The target is a PIN domain-containing protein from Bacteroides caecimuris. Its binding site is mostly helical and combines hydrophobic and polar surface with an acidic patch. The binder is a helical minibinder of 63 residues.

Target sequence: MATLSKASVYTVAPTDSFFFDTNIWMLLFAPIANVNYHRQNIYGTLLSNIQNSNAKIKINSLVVSEFINAYLKLSFKLWQDASGNYSTEYKKDFKGTEEYLEAVEEAKDNIKVILGITQKITDGFISVNLDKIISDIIDRDFNDAYYIEMCKINKLKLVTDDSDLLSSTDDIEIITERKL

Starting binder sequence: MSEEEEAKERIFKRFKKKLIKVFGISEEEAEEIQKKHAGLLFPNRLQKVMEEAEEILKRRRRR

Every structure and every effect on binding described here comes from computation, not experiment. Each mutant carries one binder substitution and is compared with the best design so far, which changes only when a substitution is carried forward.

## Mutant 1: K18N

Consider K18N, which is predicted to worsen binding. K18, in the binder's first helix, forms a salt bridge with target E106. Asparagine is shorter and uncharged, so losing that pairing is the likely cost, although the mutant cannot be placed reliably on the target.

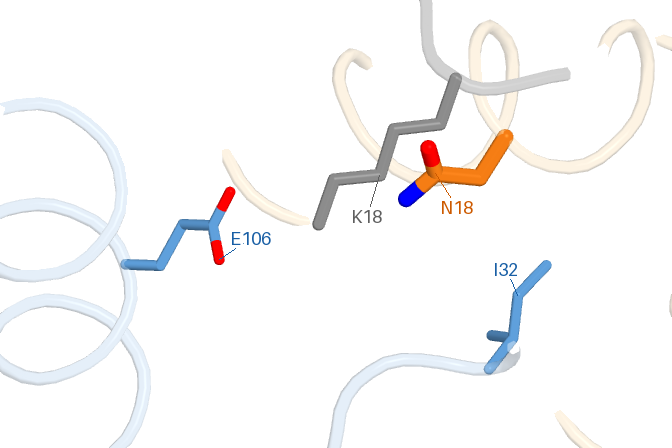
K18N beside target I32 and E106, with the old side chain gray, the new one orange and target residues blue. These views use one predicted model apiece and draw its polar contacts as dashes; the text follows the consensus of the predictions, so the two can differ.

## Mutant 2: R10S

The R10S change severely hurts predicted binding. In the same helix, R10 forms a salt bridge with target D109 while lying near the like-charged target K112. The mutant's pose is uncertain, but the result suggests that the attraction outweighs the repulsion.

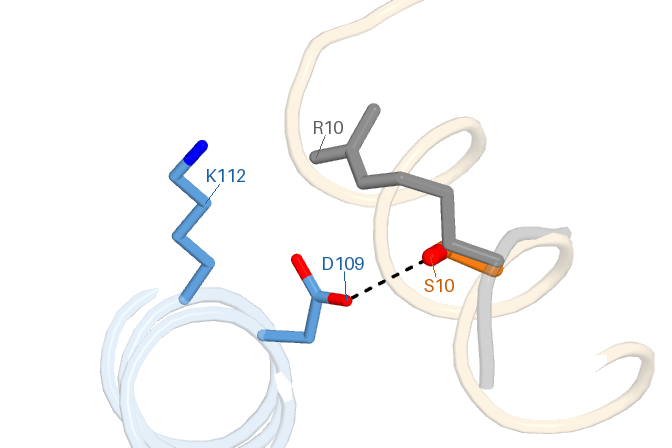
R10S with target D109 and K112.

## Mutant 3: R14F

Given R14F, the model expects diminished binding. R14 rests against target E106 and pairs with D109. No dependable pose emerges, but phenylalanine offers no countercharge and is presumably ill suited to these carboxylates.

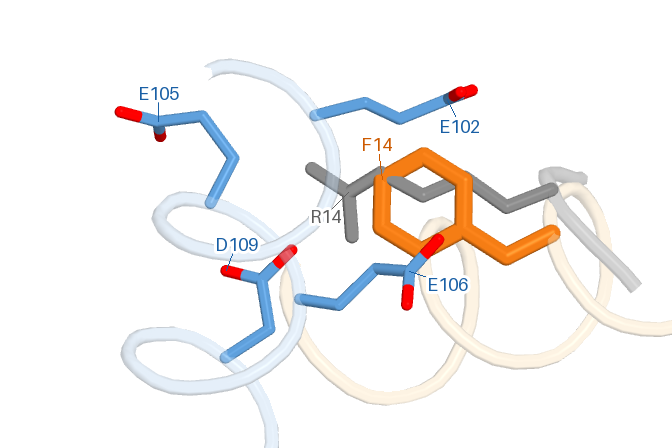
R14F with target E102, E105, E106 and D109.

## Mutant 4: N44R

Consider N44R, which leaves predicted binding about the same. N44, in the binder's third helix, lies against target G44. Arginine instead hydrogen-bonds to target T45 and the N41 backbone, and binder Q47 and K48 also gain hydrogen bonds. These bonds may only repay the cost of ordering and desolvating polar groups.

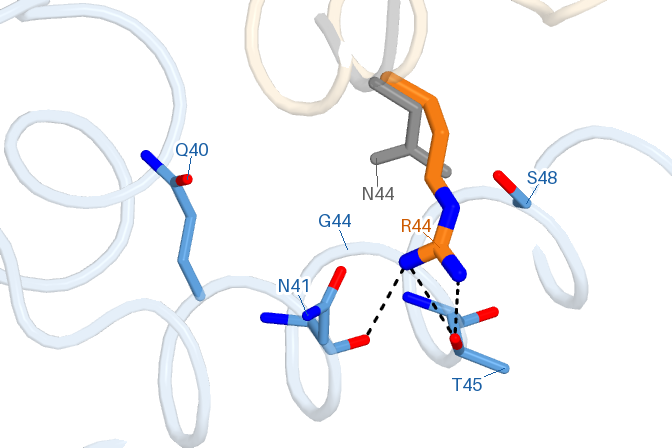
N44R with target Q40, N41, G44, T45 and S48.

## Mutant 5: I11V

The I11V change hurts predicted binding. I11, in the first helix, sits against target D109 and N110. Valine is a methylene smaller and favors helices less, so it may fit more loosely, though there is no reliable pose to confirm this.

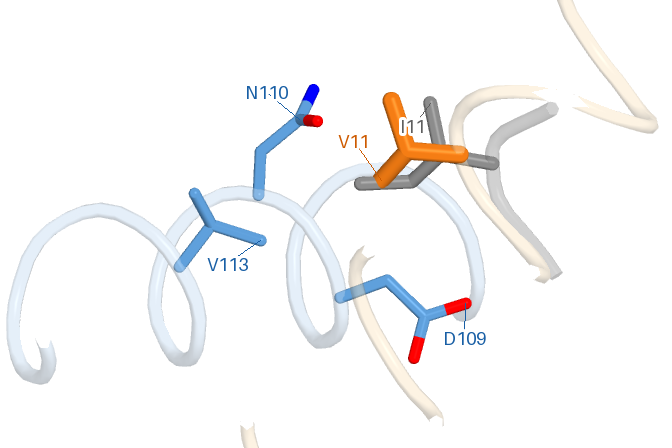
I11V with target D109, N110 and V113.

## Mutant 6: N44D

Given N44D, the model expects weaker binding. Aspartate keeps the size of the asparagine facing target G44, yet the mutant has no trustworthy pose. Since arginine is tolerated here, the difficulty may be a negative charge held close to the target surface.

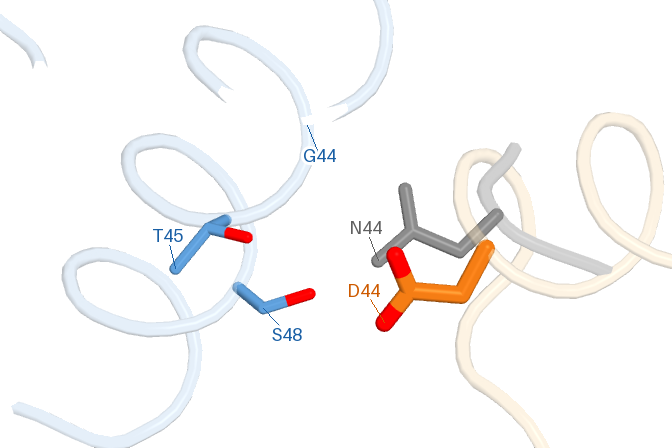
N44D laid onto the earlier design's pose, with target G44, T45 and S48.

## Mutant 7: M50F

Consider M50F, which has little effect on predicted binding. Both side chains lean on target Y37 from the third helix, and binder K48 gains a hydrogen bond to target N41. Either large hydrophobic group seems adequate here.

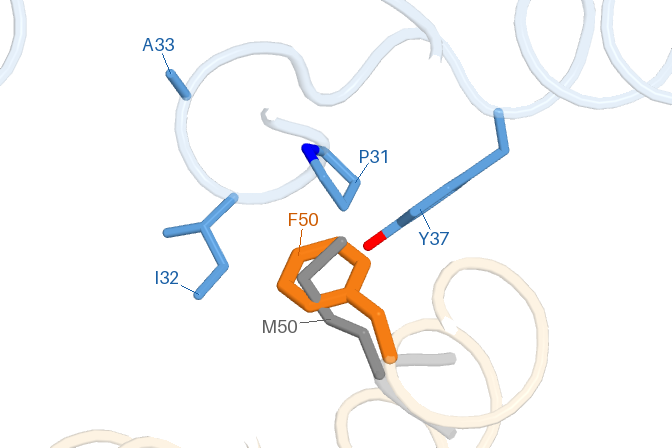
M50F with target P31, I32, A33 and Y37.

## Mutant 8: E51L

The E51L change helps predicted binding and is carried forward. In the third helix, the glutamate touches target Y37, whereas leucine settles against target N41. Binder F15, V22 and F23 gain contacts with target P31, I32 and Y37, respectively. Binder P43 loses target L28, and binder E54 loses its hydrogen bond to Y37. Replacing a charge with a helix-favoring hydrophobic residue plausibly lets the binder sit closer to this nonpolar patch.

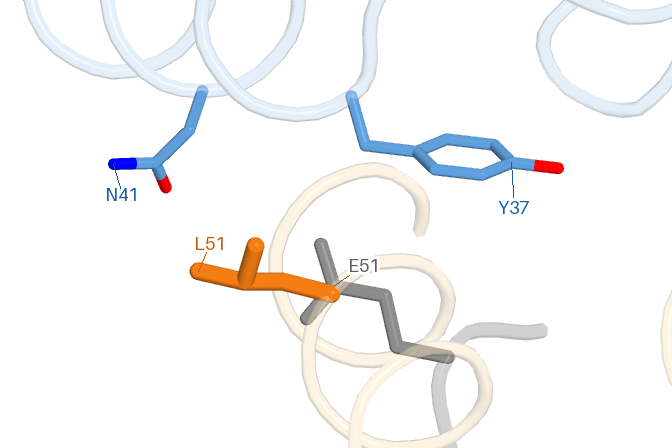
E51L with target Y37 and N41.

## Mutant 9: L41D

Given L41D, the model expects diminished binding. L41, in a binder loop, rests against target Q51, while aspartate only grazes N52. Binder F42 loses its backbone hydrogen bond to Q51, and binder V22 and F23 lose their new contacts. Leucine may help seat the loop.

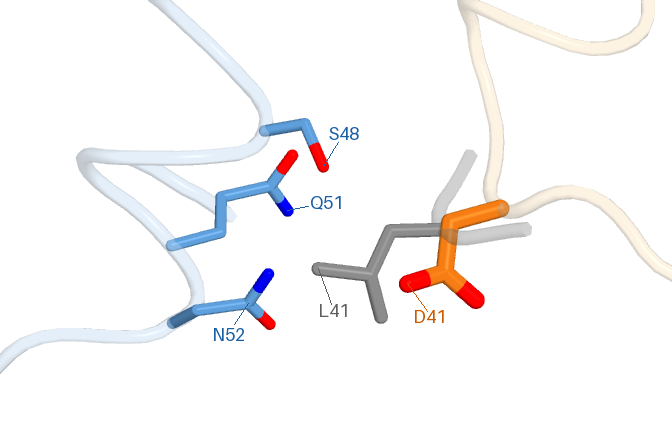
L41D with target S48, Q51 and N52.

## Mutant 10: P43G

Consider P43G, which is predicted to worsen binding. P43 begins the third helix and nestles against target F29 and L47, whereas glycine merely brushes L47. Binder F15, K18 and F42 also lose interactions. Proline probably supplies both hydrophobic surface and a rigid backbone.

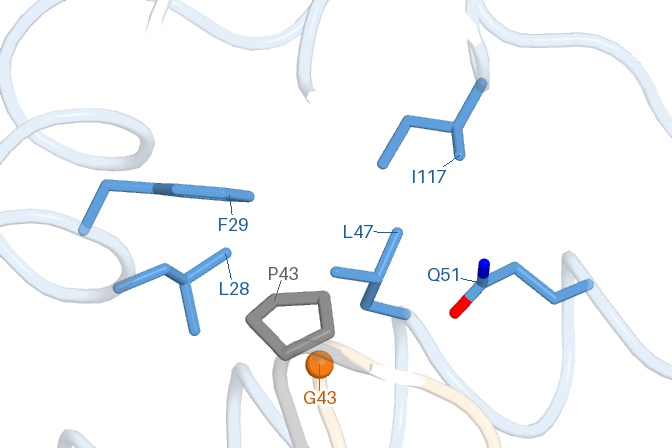
P43G with target L28, F29, L47, Q51 and I117.

## Mutant 11: V22K

The V22K change helps predicted binding and joins E51L in the best design so far. V22, in the first helix, touches target I32. Lysine keeps that contact and adds a hydrogen bond to the I32 backbone, so it appears to make use of both its hydrocarbon stem and its amino tip.

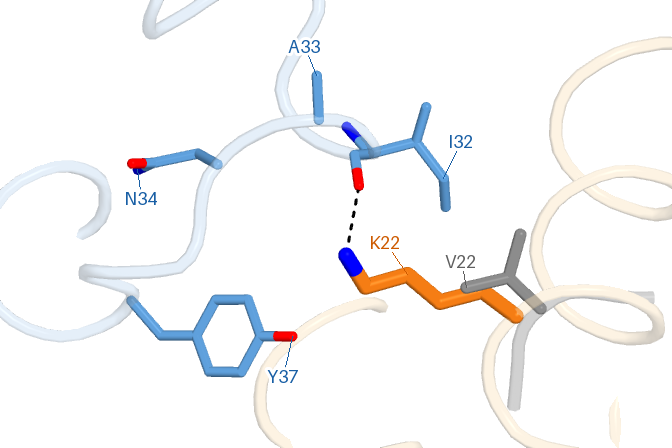
V22K with target I32, A33, N34 and Y37.

## Mutant 12: L41D

Given L41D on this background, the model expects essentially unaltered binding. Aspartate gives up target Q51 and finds no lasting partner, while binder F42 and N44 lose interactions. However, binder P43 regains target L28, binder L51 reaches target Y37, and binder E54 again hydrogen-bonds to Y37. These gains may offset the losses. The substitution is not kept.

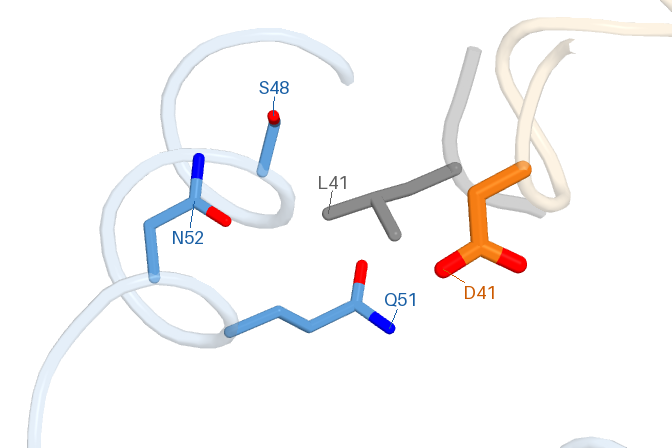
L41D with target S48, Q51 and N52.

## Mutant 13: K48R

Consider K48R, which is predicted to worsen binding greatly. K48, in the third helix, hydrogen-bonds to target N41, but arginine holds no stable contact. Across the interface, binder F15, K18 and K22 lose interactions with target P31 and I32. Since the charge is unchanged, lysine's length and compact tip are probably what matter.

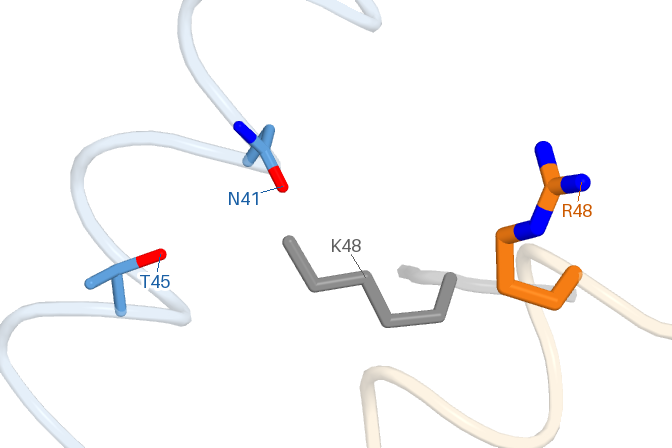
K48R with target N41 and T45.

## Mutant 14: K22I

The K22I change sharply hurts predicted binding. Isoleucine still touches target I32, but its side chain cannot hydrogen-bond to that backbone. Binder Q47 also loses its backbone hydrogen bond to target N41, while binder N44 and K48 gain packing. Both valine and isoleucine trail lysine, which suggests that hydrophobic contact alone is not enough here.

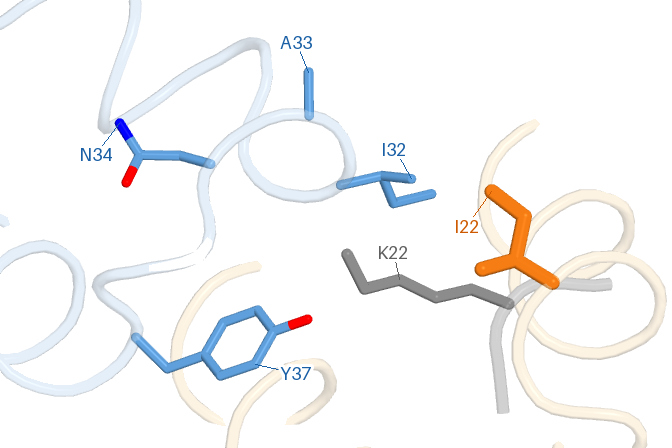
K22I with target I32, A33, N34 and Y37.

## Mutant 15: F42A

Given F42A, the model expects greatly diminished binding. This loop phenylalanine contacts target F29 and V113, and its backbone hydrogen-bonds to Q51. With alanine the binder shifts, and A42 touches target L28 instead. Binder N44 and R45 find new contacts, but binder F15, K18 and K22 lose interactions with target P31 and I32. The ring appears to anchor the whole pose.

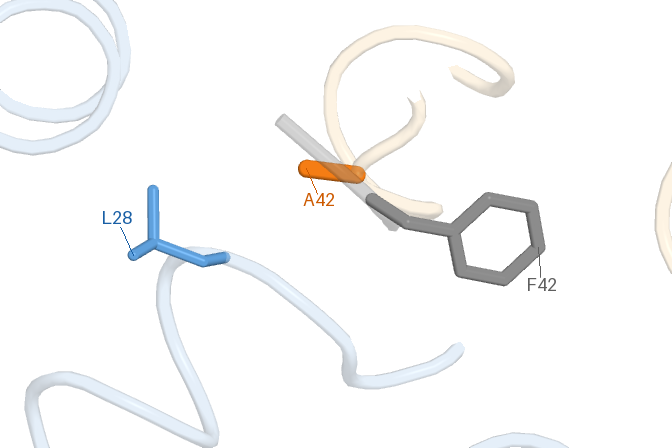
F42A with target L28, the old binder laid onto the new pose.

## Mutant 16: Q47V

Consider Q47V, which is predicted to improve binding and is carried forward. Q47, in the third helix, touches target L28, Q40, N41 and G44, with hydrogen bonds to N41 and the L28 backbone. Valine retains only the packing against L28 and Q40. Meanwhile binder P43, N44 and L51 gain contact with target L28, G44 and Y37, respectively, although binder F42 loses target F29. A compact nonpolar group may seat the helix better than a buried amide does.

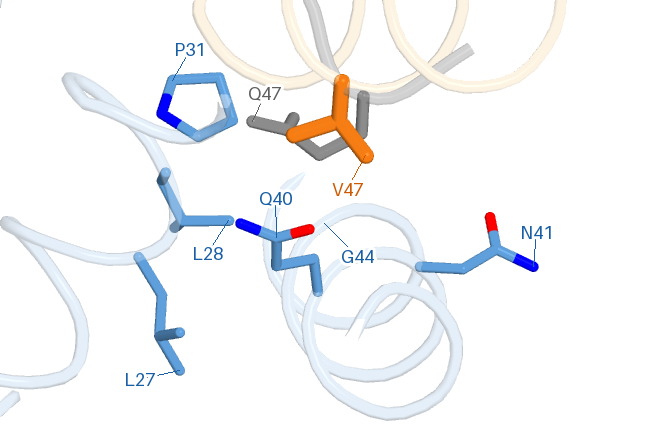
Q47V with target L27, L28, P31, Q40, N41 and G44.

## Mutant 17: L41D

The L41D change hurts predicted binding on this background. Aspartate only skims target Q51, and binder V47 loses target L28. New interactions from binder N44 to the target G44 backbone, and from binder L46 to target P31, apparently do not compensate. The cost of L41D thus seems to depend on how the rest of the interface adjusts.

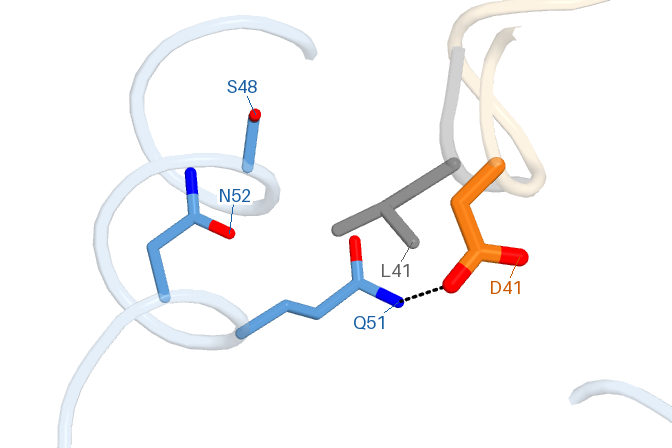
L41D with target S48, Q51 and N52.

## What the predictions favor

The best design overall combines E51L, V22K and Q47V. It has a confidently modelled interface and is predicted to bind far better than the start.

Final binder sequence: MSEEEEAKERIFKRFKKKLIKKFGISEEEAEEIQKKHAGLLFPNRLVKVMLEAEEILKRRRRR

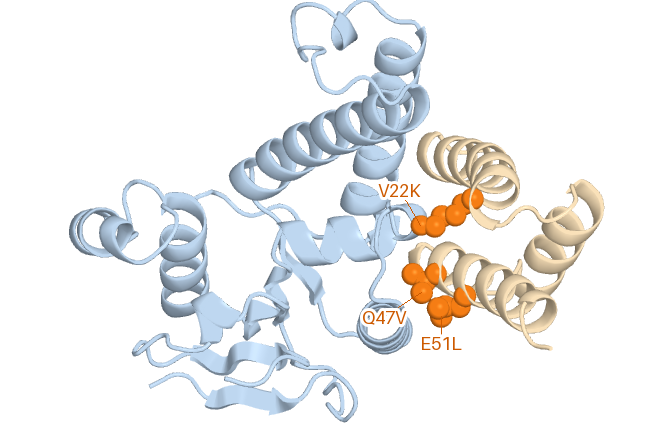
The final complex, with the target pale blue, the binder pale orange and the side chains that differ from the start as orange spheres.

Along the binder's first helix, the predictions favor long cationic side chains at 10, 14 and 18, facing target D109 and E106, with isoleucine at 11. Position 22 does best with lysine, which both touches target I32 and bonds to its backbone.

In the loop and third helix, they favor an aromatic anchor at 42, proline at 43 against target L28, F29 and L47, and preferably leucine at 41. Valine at 47 and leucine at 51 suit the surface around target L28 and Y37, while lysine at 48 bonds to target N41. There is some latitude at binder 44, which accepts asparagine or arginine, and at 50, which accepts methionine or phenylalanine.

The changes to avoid are removing the charges opposite the acidic patch, shrinking the side chains at 11, 42 or 43, placing aspartate at 41 or 44, using a branched hydrophobic residue at 22, and treating arginine as equivalent to lysine at 48.